# Fitting a minibinder to subunit 5 of the Arp2/3 complex

A helical surface that mixes greasy side chains with hydroxyl groups and charges sets a binder two tasks: cover the nonpolar patches, and find partners for the polar groups that lose their water in the process. Actin-related protein 2/3 complex subunit 5 offers such a surface, here to a 66-residue minibinder. All structures and effects on binding are computed rather than measured, and may be mistaken.

Target sequence: MSWRKIDIDQYDEDAYTEDEILAEFEAGLSPEHVISSSQTRSVDVRNLLTKGDLNTALTRALEDPPYGRNLDTAKAESTKTVTEVLNLFRASDISQVVKSLSCDQQDILMKYLYAGLSKPELYNSSVLLTWHEKLTEVAGTGSIVRVMTDKRTVF

Starting binder: SDSDEEKKEKVLNKIYKKFYKAFSGIFENGSEEEKERARRLLEREMDDLFENMSAEELQELLEELQ

This is the structural model for those sequences.
Amino acid sequence: MSWRKIDIDQYDEDAYTEDEILAEFEAGLSPEHVISSSQTRSVDVRNLLTKGDLNTALTRALEDPPYGRNLDTAKAESTKTVTEVLNLFRASDISQVVKSLSCDQQDILMKYLYAGLSKPELYNSSVLLTWHEKLTEVAGTGSIVRVMTDKRTVF
Amino acid sequence: SDSDEEKKEKVLNKIYKKFYKAFSGIFENGSEEEKERARRLLEREMDDLFENMSAEELQELLEELQ
């Protein structure tokens, strides 16, 4: 099949995409509120992890993703928060955990998996690939398509 | 048919580029094991799209990715 023979190096990025503009418009919140919300979420997650409540920590980490442009700090902090939680689950528990998530939570998790996989110098890609494999088994390729086409991005 | 399959392959090559960028950090800086896992995942995703979507549906997907 020919898709395995693609020259990647010849494409330029647009300065602004329609997706980036629409995501900022849809968010409607000031950057300061989004940054503060991300910090509060990080604190809440750390408290839940201290209590050993991994499942609640995960669902809290997935709340209110910082969509919109010019929010790189909030996006990076949120990706760090999610990936810290993911690192604490045993691999044998992942399938059960992803099945317990709503469809929307599965899509948000998939977004964060791609965000973390884009930065292997910061995050454990082996763990994230395992989560991606298990999430795809449960949620299907439809989740990947929705995430790739969603104008609301976390990175 | 060979015409439908050929159309699918052309569109999938363009979709592959978009999906490849999602793993580009691993392909540039990952371990050899991580690169191989990412490559297999990407190929599986493309095979799934090829098997489950028509050429027209794949064209619509490509347009949304742009």
């Amino acid at each position: 099949m020919s898709w395995r023979k693609i020259d990647i190096d010849q494409y330029d990025e647009d300065a602004y995409t329609e997706d980036e503009i629409l995501a900022e418009f849809e968010a409607g919140l000031s950057p300061e509120h989004v940054i503060s919300s991300s910090q509060t979420r990080s604190v809440d997650v750390r408290n839940l992890l201290t209590k050993g409540d991994l499942n609640t920590a995960l669902t809290r980490a997935l709340e209110d993703p910082p969509y919109g442009r010019n929010l790189d700090t909030a996006k990076a902090e949120s990706t760090k928060t999610v990936t810290e939680v993911l690192n604490l689950f045993r691999a044998s528990d992942i399938s059960q955990v992803v099945k317990s998530l709503s469809c929307d939570q599965q899509d948000i998790l998939m977004k964060y998996l791609y965000a973390g996989l884009s930065k292997p110098e910061l995050y454990n890609s082996s763990v994230l690939l395992t989560w991606h494999e298990k999430l795809t088994e449960v949620a299907g390729t439809g989740s990947i398509v929705r995430v790739m086409t969603d104008k609301r991005t976390v990175f | 048919s060979d015409s439908d399959e050929e159309k699918k392959e052309k569109v999938l090559n363009k979709i592959y580029k978009k999906f490849y960028k999602a793993f580009s950090g691993i392909f540039e800086n990952g371990s050899e094991e991580e690169k191989e896992r990412a490559r297999r995942l990407l190929e599986r995703e493309m095979d799934d799209l090829f098997e489950n979507m028509s050429a027209e549906e794949l064209q619509e997907l490509l347009e949304e990715l742009q």

At the outset, the binder's three helices lie against the target's C-terminal helices, with further contacts to its N-terminal segment. Each step makes a substitution in the running best and is judged against it.

## Step 1: Glu9

Would methionine in place of the binder's Glu9 disrupt binding? Yes, binding is predicted to suffer.

Glu9, in the first helix, only grazes the target's Met1 and Ser2. Methionine packs against target Ile6, a reasonable nonpolar pairing, so the contacts do not explain the decline. The starting design remains the running best.

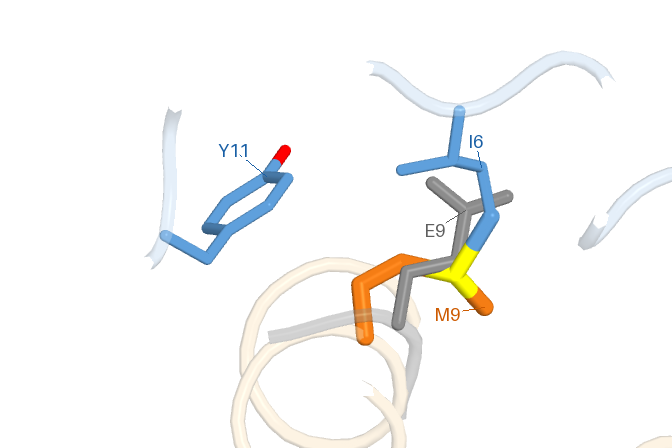
Methionine (orange) in place of Glu9 (gray), with target Ile6 and Tyr11 (blue) and the old binder overlaid on the new pose. The close-ups each come from a single predicted structure, whose polar contacts are dashed; the text follows the consensus of the predictions, so the two can differ.

## Step 2: Glu34

With aspartate in place of Glu34, would you expect a stronger or weaker binder? Much weaker, by prediction.

From the second helix, Glu34 rests on target Ser125 and Leu129 and hydrogen-bonds to the backbone of Ser126. Aspartate, one carbon shorter, hardly reaches these residues. Some packing is gained elsewhere, but binder Ile26, Glu64 and Leu65 each lose a contact. In this setting the shorter reach seems to loosen the fit, and glutamate stays.

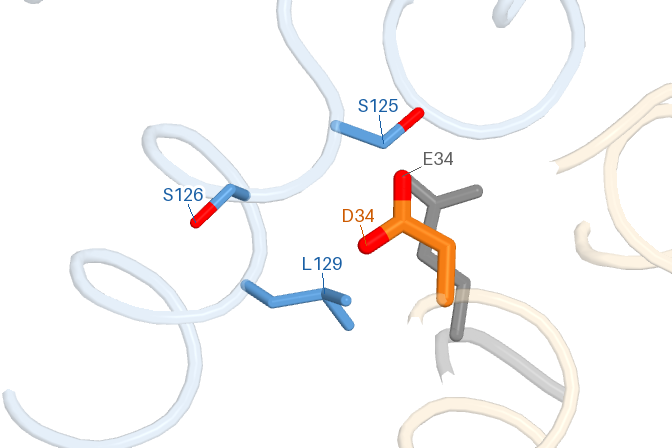
Aspartate in place of Glu34, beside target Ser125, Ser126 and Leu129.

## Step 3: Asn13

Is the interaction likely to be reinforced by threonine in place of Asn13? No, the model has it badly undermined.

Asn13, in the first helix, touches target Ile6, and threonine adds Tyr11. Farther away, binder Lys18 gains target Met148, while Leu65 loses it and Ile26 loses Leu129. Threonine branches close to the backbone, which may fit poorly here. Asparagine is retained.

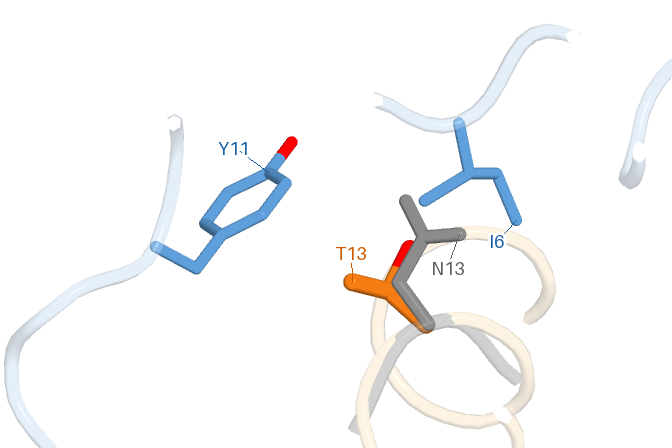
Threonine in place of Asn13, with target Ile6 and Tyr11 and the old binder overlaid on the new pose.

## Step 4: Tyr20

Does arginine in place of Tyr20 weaken or strengthen binding? It weakens the predicted binding.

The tyrosine ring, on the first helix, lies against target Ile8, whereas arginine finds no lasting partner. Binder Asp48 also loses its hydrogen bond to target Thr141. A flexible, charged side chain is probably a poorer cover for isoleucine than an aromatic ring, and the substitution is dropped.

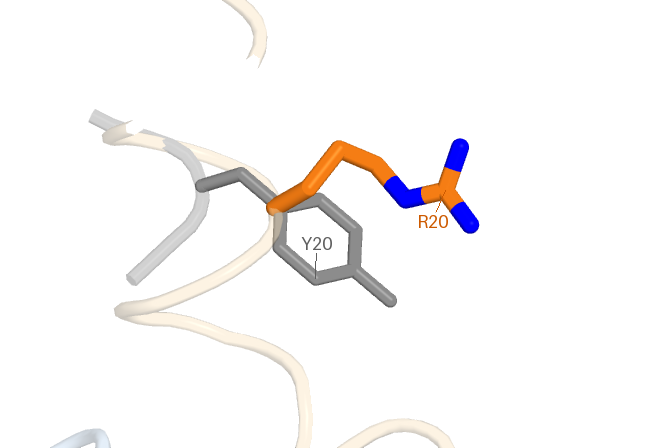
Arginine in place of Tyr20, with the old binder overlaid on the new pose and no target residue near enough to draw.

## Step 5: Glu64

Would lysine in place of Glu64 disrupt binding? No, it enhances binding in the model.

Both side chains pack on target Thr149 from the third helix. Binder Phe23 gains target His132 and Asp48 settles against Thr141, while Ile26 loses Ser125. The reversed charge may suit these surroundings, but no new salt bridge appears to support that idea. The Lys64 design becomes the running best.

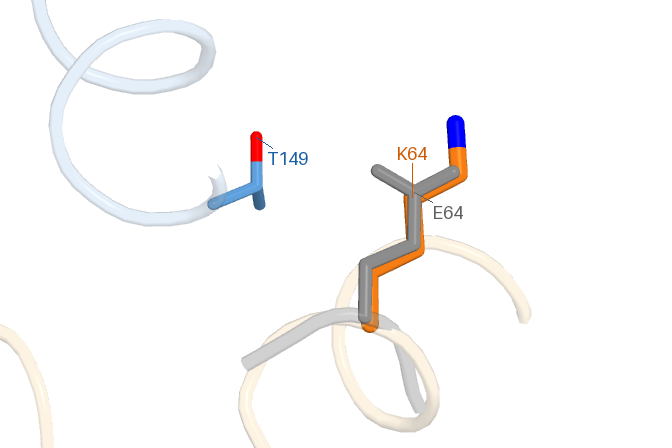
Lysine in place of Glu64, next to target Thr149.

## Step 6: Asn13

If valine stood in place of Asn13, would the result be a stronger or weaker binder? The prediction is a far weaker one.

In the running best, Asn13 has no consistent target contact. Valine packs on target Ile8 and Tyr11, and the binder shifts position. Both valine and threonine branch near the backbone and pick up Tyr11, so that shape may favor a less suitable arrangement. Asparagine stays.

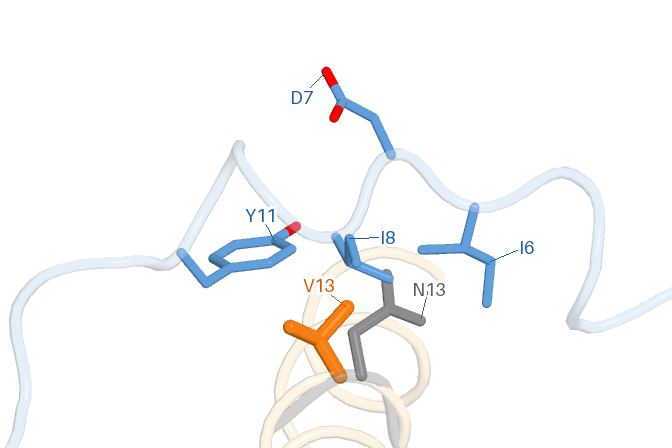
Valine in place of Asn13, with target Ile6, Asp7, Ile8 and Tyr11 and the old binder overlaid on the new pose.

## Step 7: Lys17

Is glutamine in place of Lys17 likely to reinforce the interaction? No, it is expected to leave it about as it is.

This first-helix lysine touches target Tyr11 in the starting design but has no stable partner in the running best. Neither does glutamine, which plausibly explains why removing the charge matters little. The running best is unchanged.

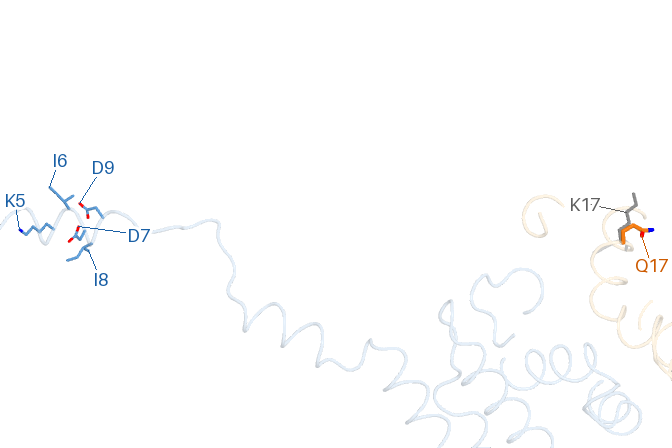
Glutamine in place of Lys17, near the target stretch from Lys5 to Asp9.

## Step 8: Glu34

Does glutamine in place of Glu34 strengthen or weaken binding? It sharply weakens the computed binding.

Glutamine keeps glutamate's length without its charge. It hydrogen-bonds to target Ser126 but gives up the packing on Ser125 and Leu129. The binder moves, and its Arg37 loses a hydrogen bond to Ser126. Length alone appears insufficient, perhaps because the charge helps organize this polar cluster. Glutamate is kept.

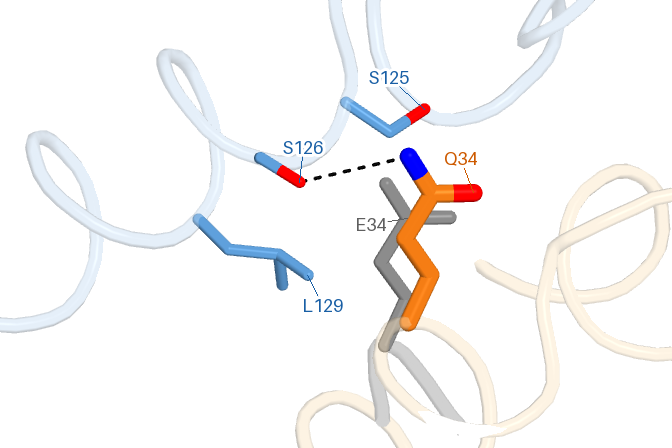
Glutamine in place of Glu34, beside target Ser125, Ser126 and Leu129.

## Step 9: Ala22

Would proline in place of Ala22 disrupt binding? No, binding is predicted to improve.

Proline often strains a helix, yet here in the first helix it keeps alanine's packing on target Tyr114 and Met148 and adds a backbone-to-backbone hydrogen bond with Ser118. Having no amide hydrogen, it must accept that bond through its carbonyl, which a slight local reshaping may expose. Binder Ile26 trades target Leu117 for Ser125, and Phe23 loses His132. Pro22 joins Lys64 in the running best.

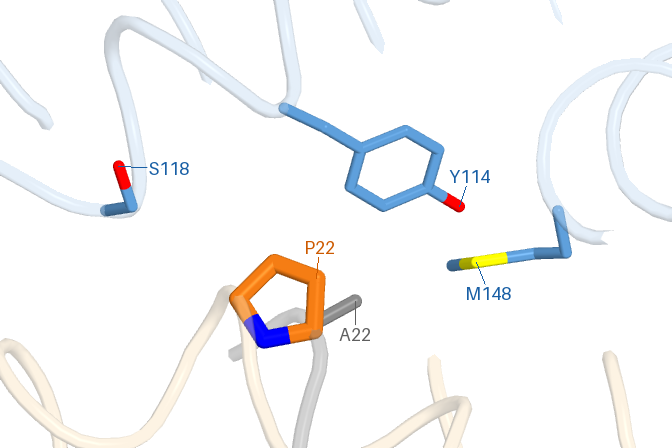
Proline in place of Ala22, with target Tyr114, Ser118 and Met148.

## Step 10: Arg37

Would valine in place of Arg37 give a stronger or weaker binder? Neither; the modelled binding is comparable to before.

From the second helix, Arg37 hydrogen-bonds to target Ser126 and Thr130, forms a salt bridge with Glu133 and packs on Leu129. Valine keeps only the packing. However, binder Phe23 and Ile26 now also reach Leu129, and Phe23 regains His132, so nonpolar contact may offset the lost bonds. Arginine remains in the running best.

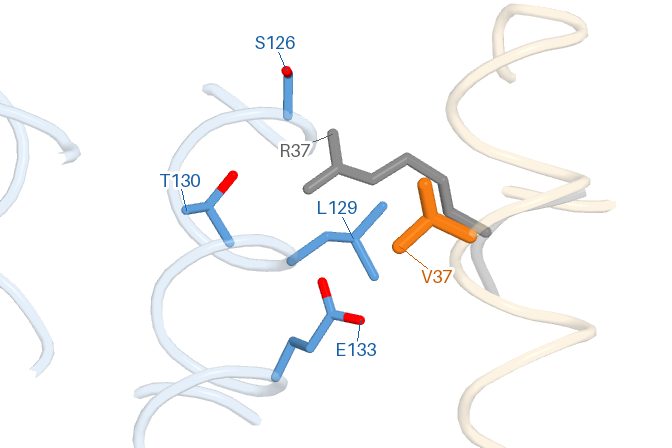
Valine in place of Arg37, facing target Ser126, Leu129, Thr130 and Glu133.

## Step 11: Glu34

With Pro22 and Lys64 present, is aspartate in place of Glu34 likely to reinforce the interaction? No, the prediction leaves it roughly as is.

The hydrogen bond to the target's Ser126 backbone goes, but aspartate now packs on Ser126 and Leu129, and binder Phe23 also reaches Leu129. Unlike in step 2, the shorter acid stays in contact, which may be why it is tolerated. The same substitution can fare differently as the rest of a binder changes. Glu34 is retained.

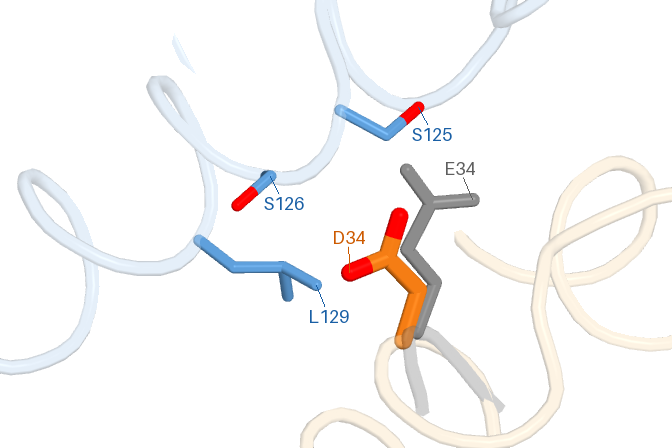
Aspartate in place of Glu34, with target Ser125, Ser126 and Leu129.

## Step 12: Asn29

Does glutamine in place of Asn29 weaken or strengthen binding? Neither; predicted binding holds steady.

Asn29, late in the first helix, makes no regular target contact. The longer glutamine rests on target Pro120 and hydrogen-bonds to Glu121. Such a bond at the rim may merely replace one with water. The substitution is not carried forward.

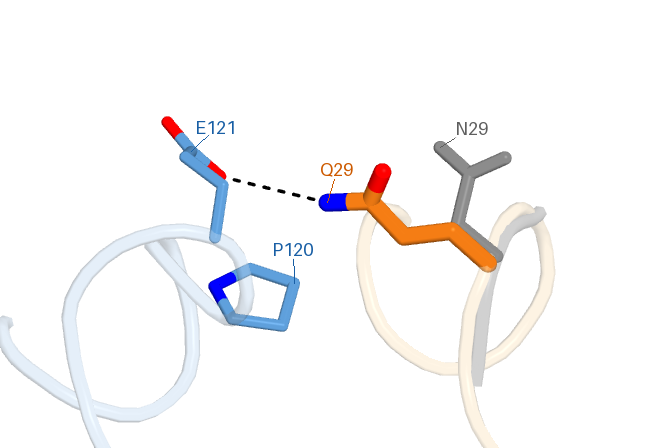
Glutamine in place of Asn29, beside target Pro120 and Glu121.

## Step 13: Leu49

Would lysine in place of Leu49 disrupt binding? Yes, the model shows binding disrupted.

Leu49, in the second helix, packs on target Thr141. Lysine lies against Val145 instead, and the binder shifts. Lost are the hydrogen bonds from binder Pro22 to Ser118 and Asp48 to Thr141, along with Phe23's packing on Leu117. A charge is probably ill suited to this largely nonpolar patch, and leucine stays.

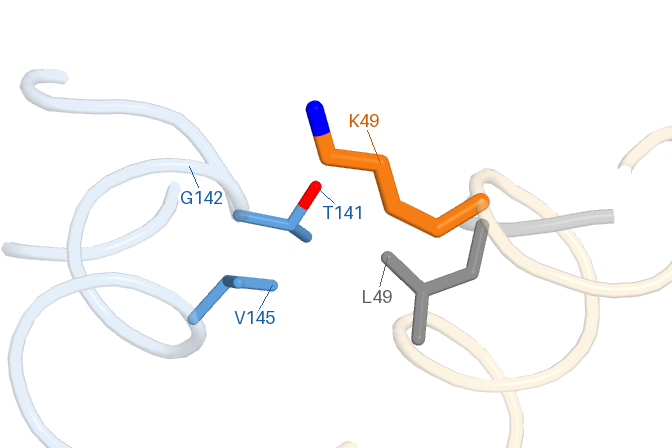
Lysine in place of Leu49, with target Thr141, Gly142 and Val145.

## Step 14: Met53

With tryptophan in place of Met53, would you call the result stronger or weaker? Neither; it is computed to bind much as before.

Met53 sits in a binder loop with no settled target contact. The larger tryptophan reaches target Val145, but binder Leu61 already packs there, so extra cover may add little. Methionine is kept.

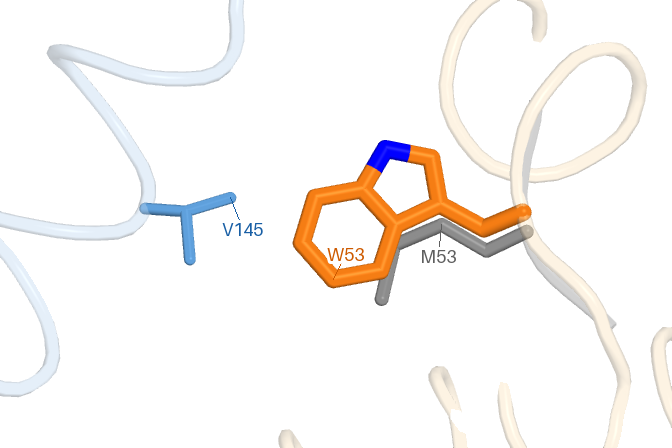
Tryptophan in place of Met53, next to target Val145.

## Step 15: Ile26

Is the interaction likely to be reinforced by valine in place of Ile26? No, it is predicted to stay much the same.

Ile26, in the first helix, packs on target Ser125, while the smaller valine only brushes Leu117, Pro120 and Ser125. The Pro22 hydrogen bond and Arg37 salt bridge disappear, but binder Phe23 gains target Leu129 and His132. The gains and losses seem to balance, and isoleucine remains.

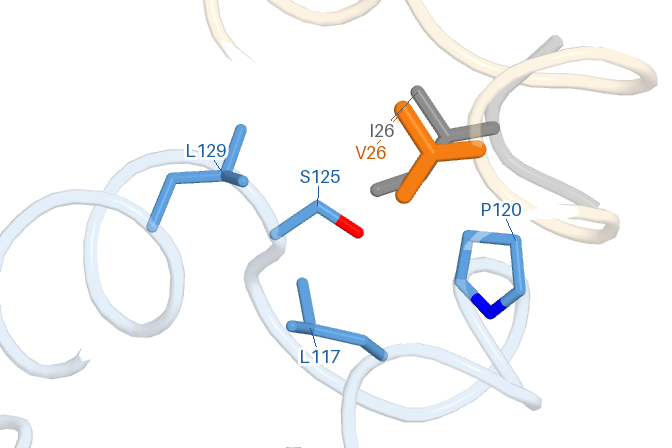
Valine in place of Ile26, among target Leu117, Pro120, Ser125 and Leu129.

## Step 16: Asp47

Does asparagine in place of Asp47 weaken or strengthen binding? Neither, as far as the model can tell.

In the starting design, this second-helix aspartate packs on target Trp3 and forms a salt bridge with Arg4. In the running best it has no persistent partner, nor does asparagine. The binder shifts, but the charge appears dispensable. The substitution is not adopted.

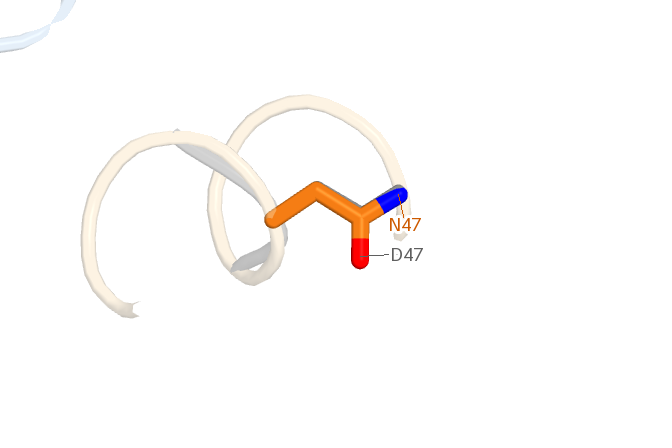
Asparagine in place of Asp47, with no target residue near enough to draw.

## What this target wants from a binder

The best design overall is the one from step 9, carrying Pro22 and Lys64. It is predicted to bind far better than the start, with a confidently modelled interface on the target's C-terminal helices and without the early N-terminal contacts.

Final binder: SDSDEEKKEKVLNKIYKKFYKPFSGIFENGSEEEKERARRLLEREMDDLFENMSAEELQELLEKLQ

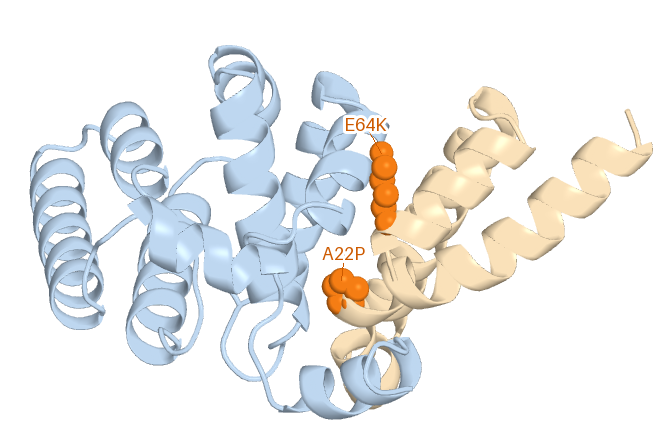
The whole final complex, with the target pale blue, the binder pale orange and the substituted Pro22 and Lys64 side chains as orange spheres.

The predictions favor a nonpolar core. Binder Phe19, Pro22 and Phe23 cover target Tyr114, Leu117, Ile144 and Met148, while Leu49, Leu61 and Leu65 cover Thr141, Val145, Met148 and Thr149. Of these binder positions, only 22 and 49 are varied: proline beats alanine at the first, and leucine beats lysine at the second. Beside target Thr149, position 64 does better with lysine than glutamate.

Polar contacts border this core, with binder Glu45 bonding to target Tyr114, Asp48 to Thr141, and Glu34 and Arg37 to Ser126. Position 34 appears to want an acid, most reliably glutamate, whereas Arg37 can give way to valine at little predicted cost.

The predictions argue against glutamine at binder position 34, lysine at 49 and threonine or valine at 13, and, in the starting design, methionine at 9 or arginine at 20. Added contacts at the rim, as at positions 29 and 53, bring no clear predicted gain.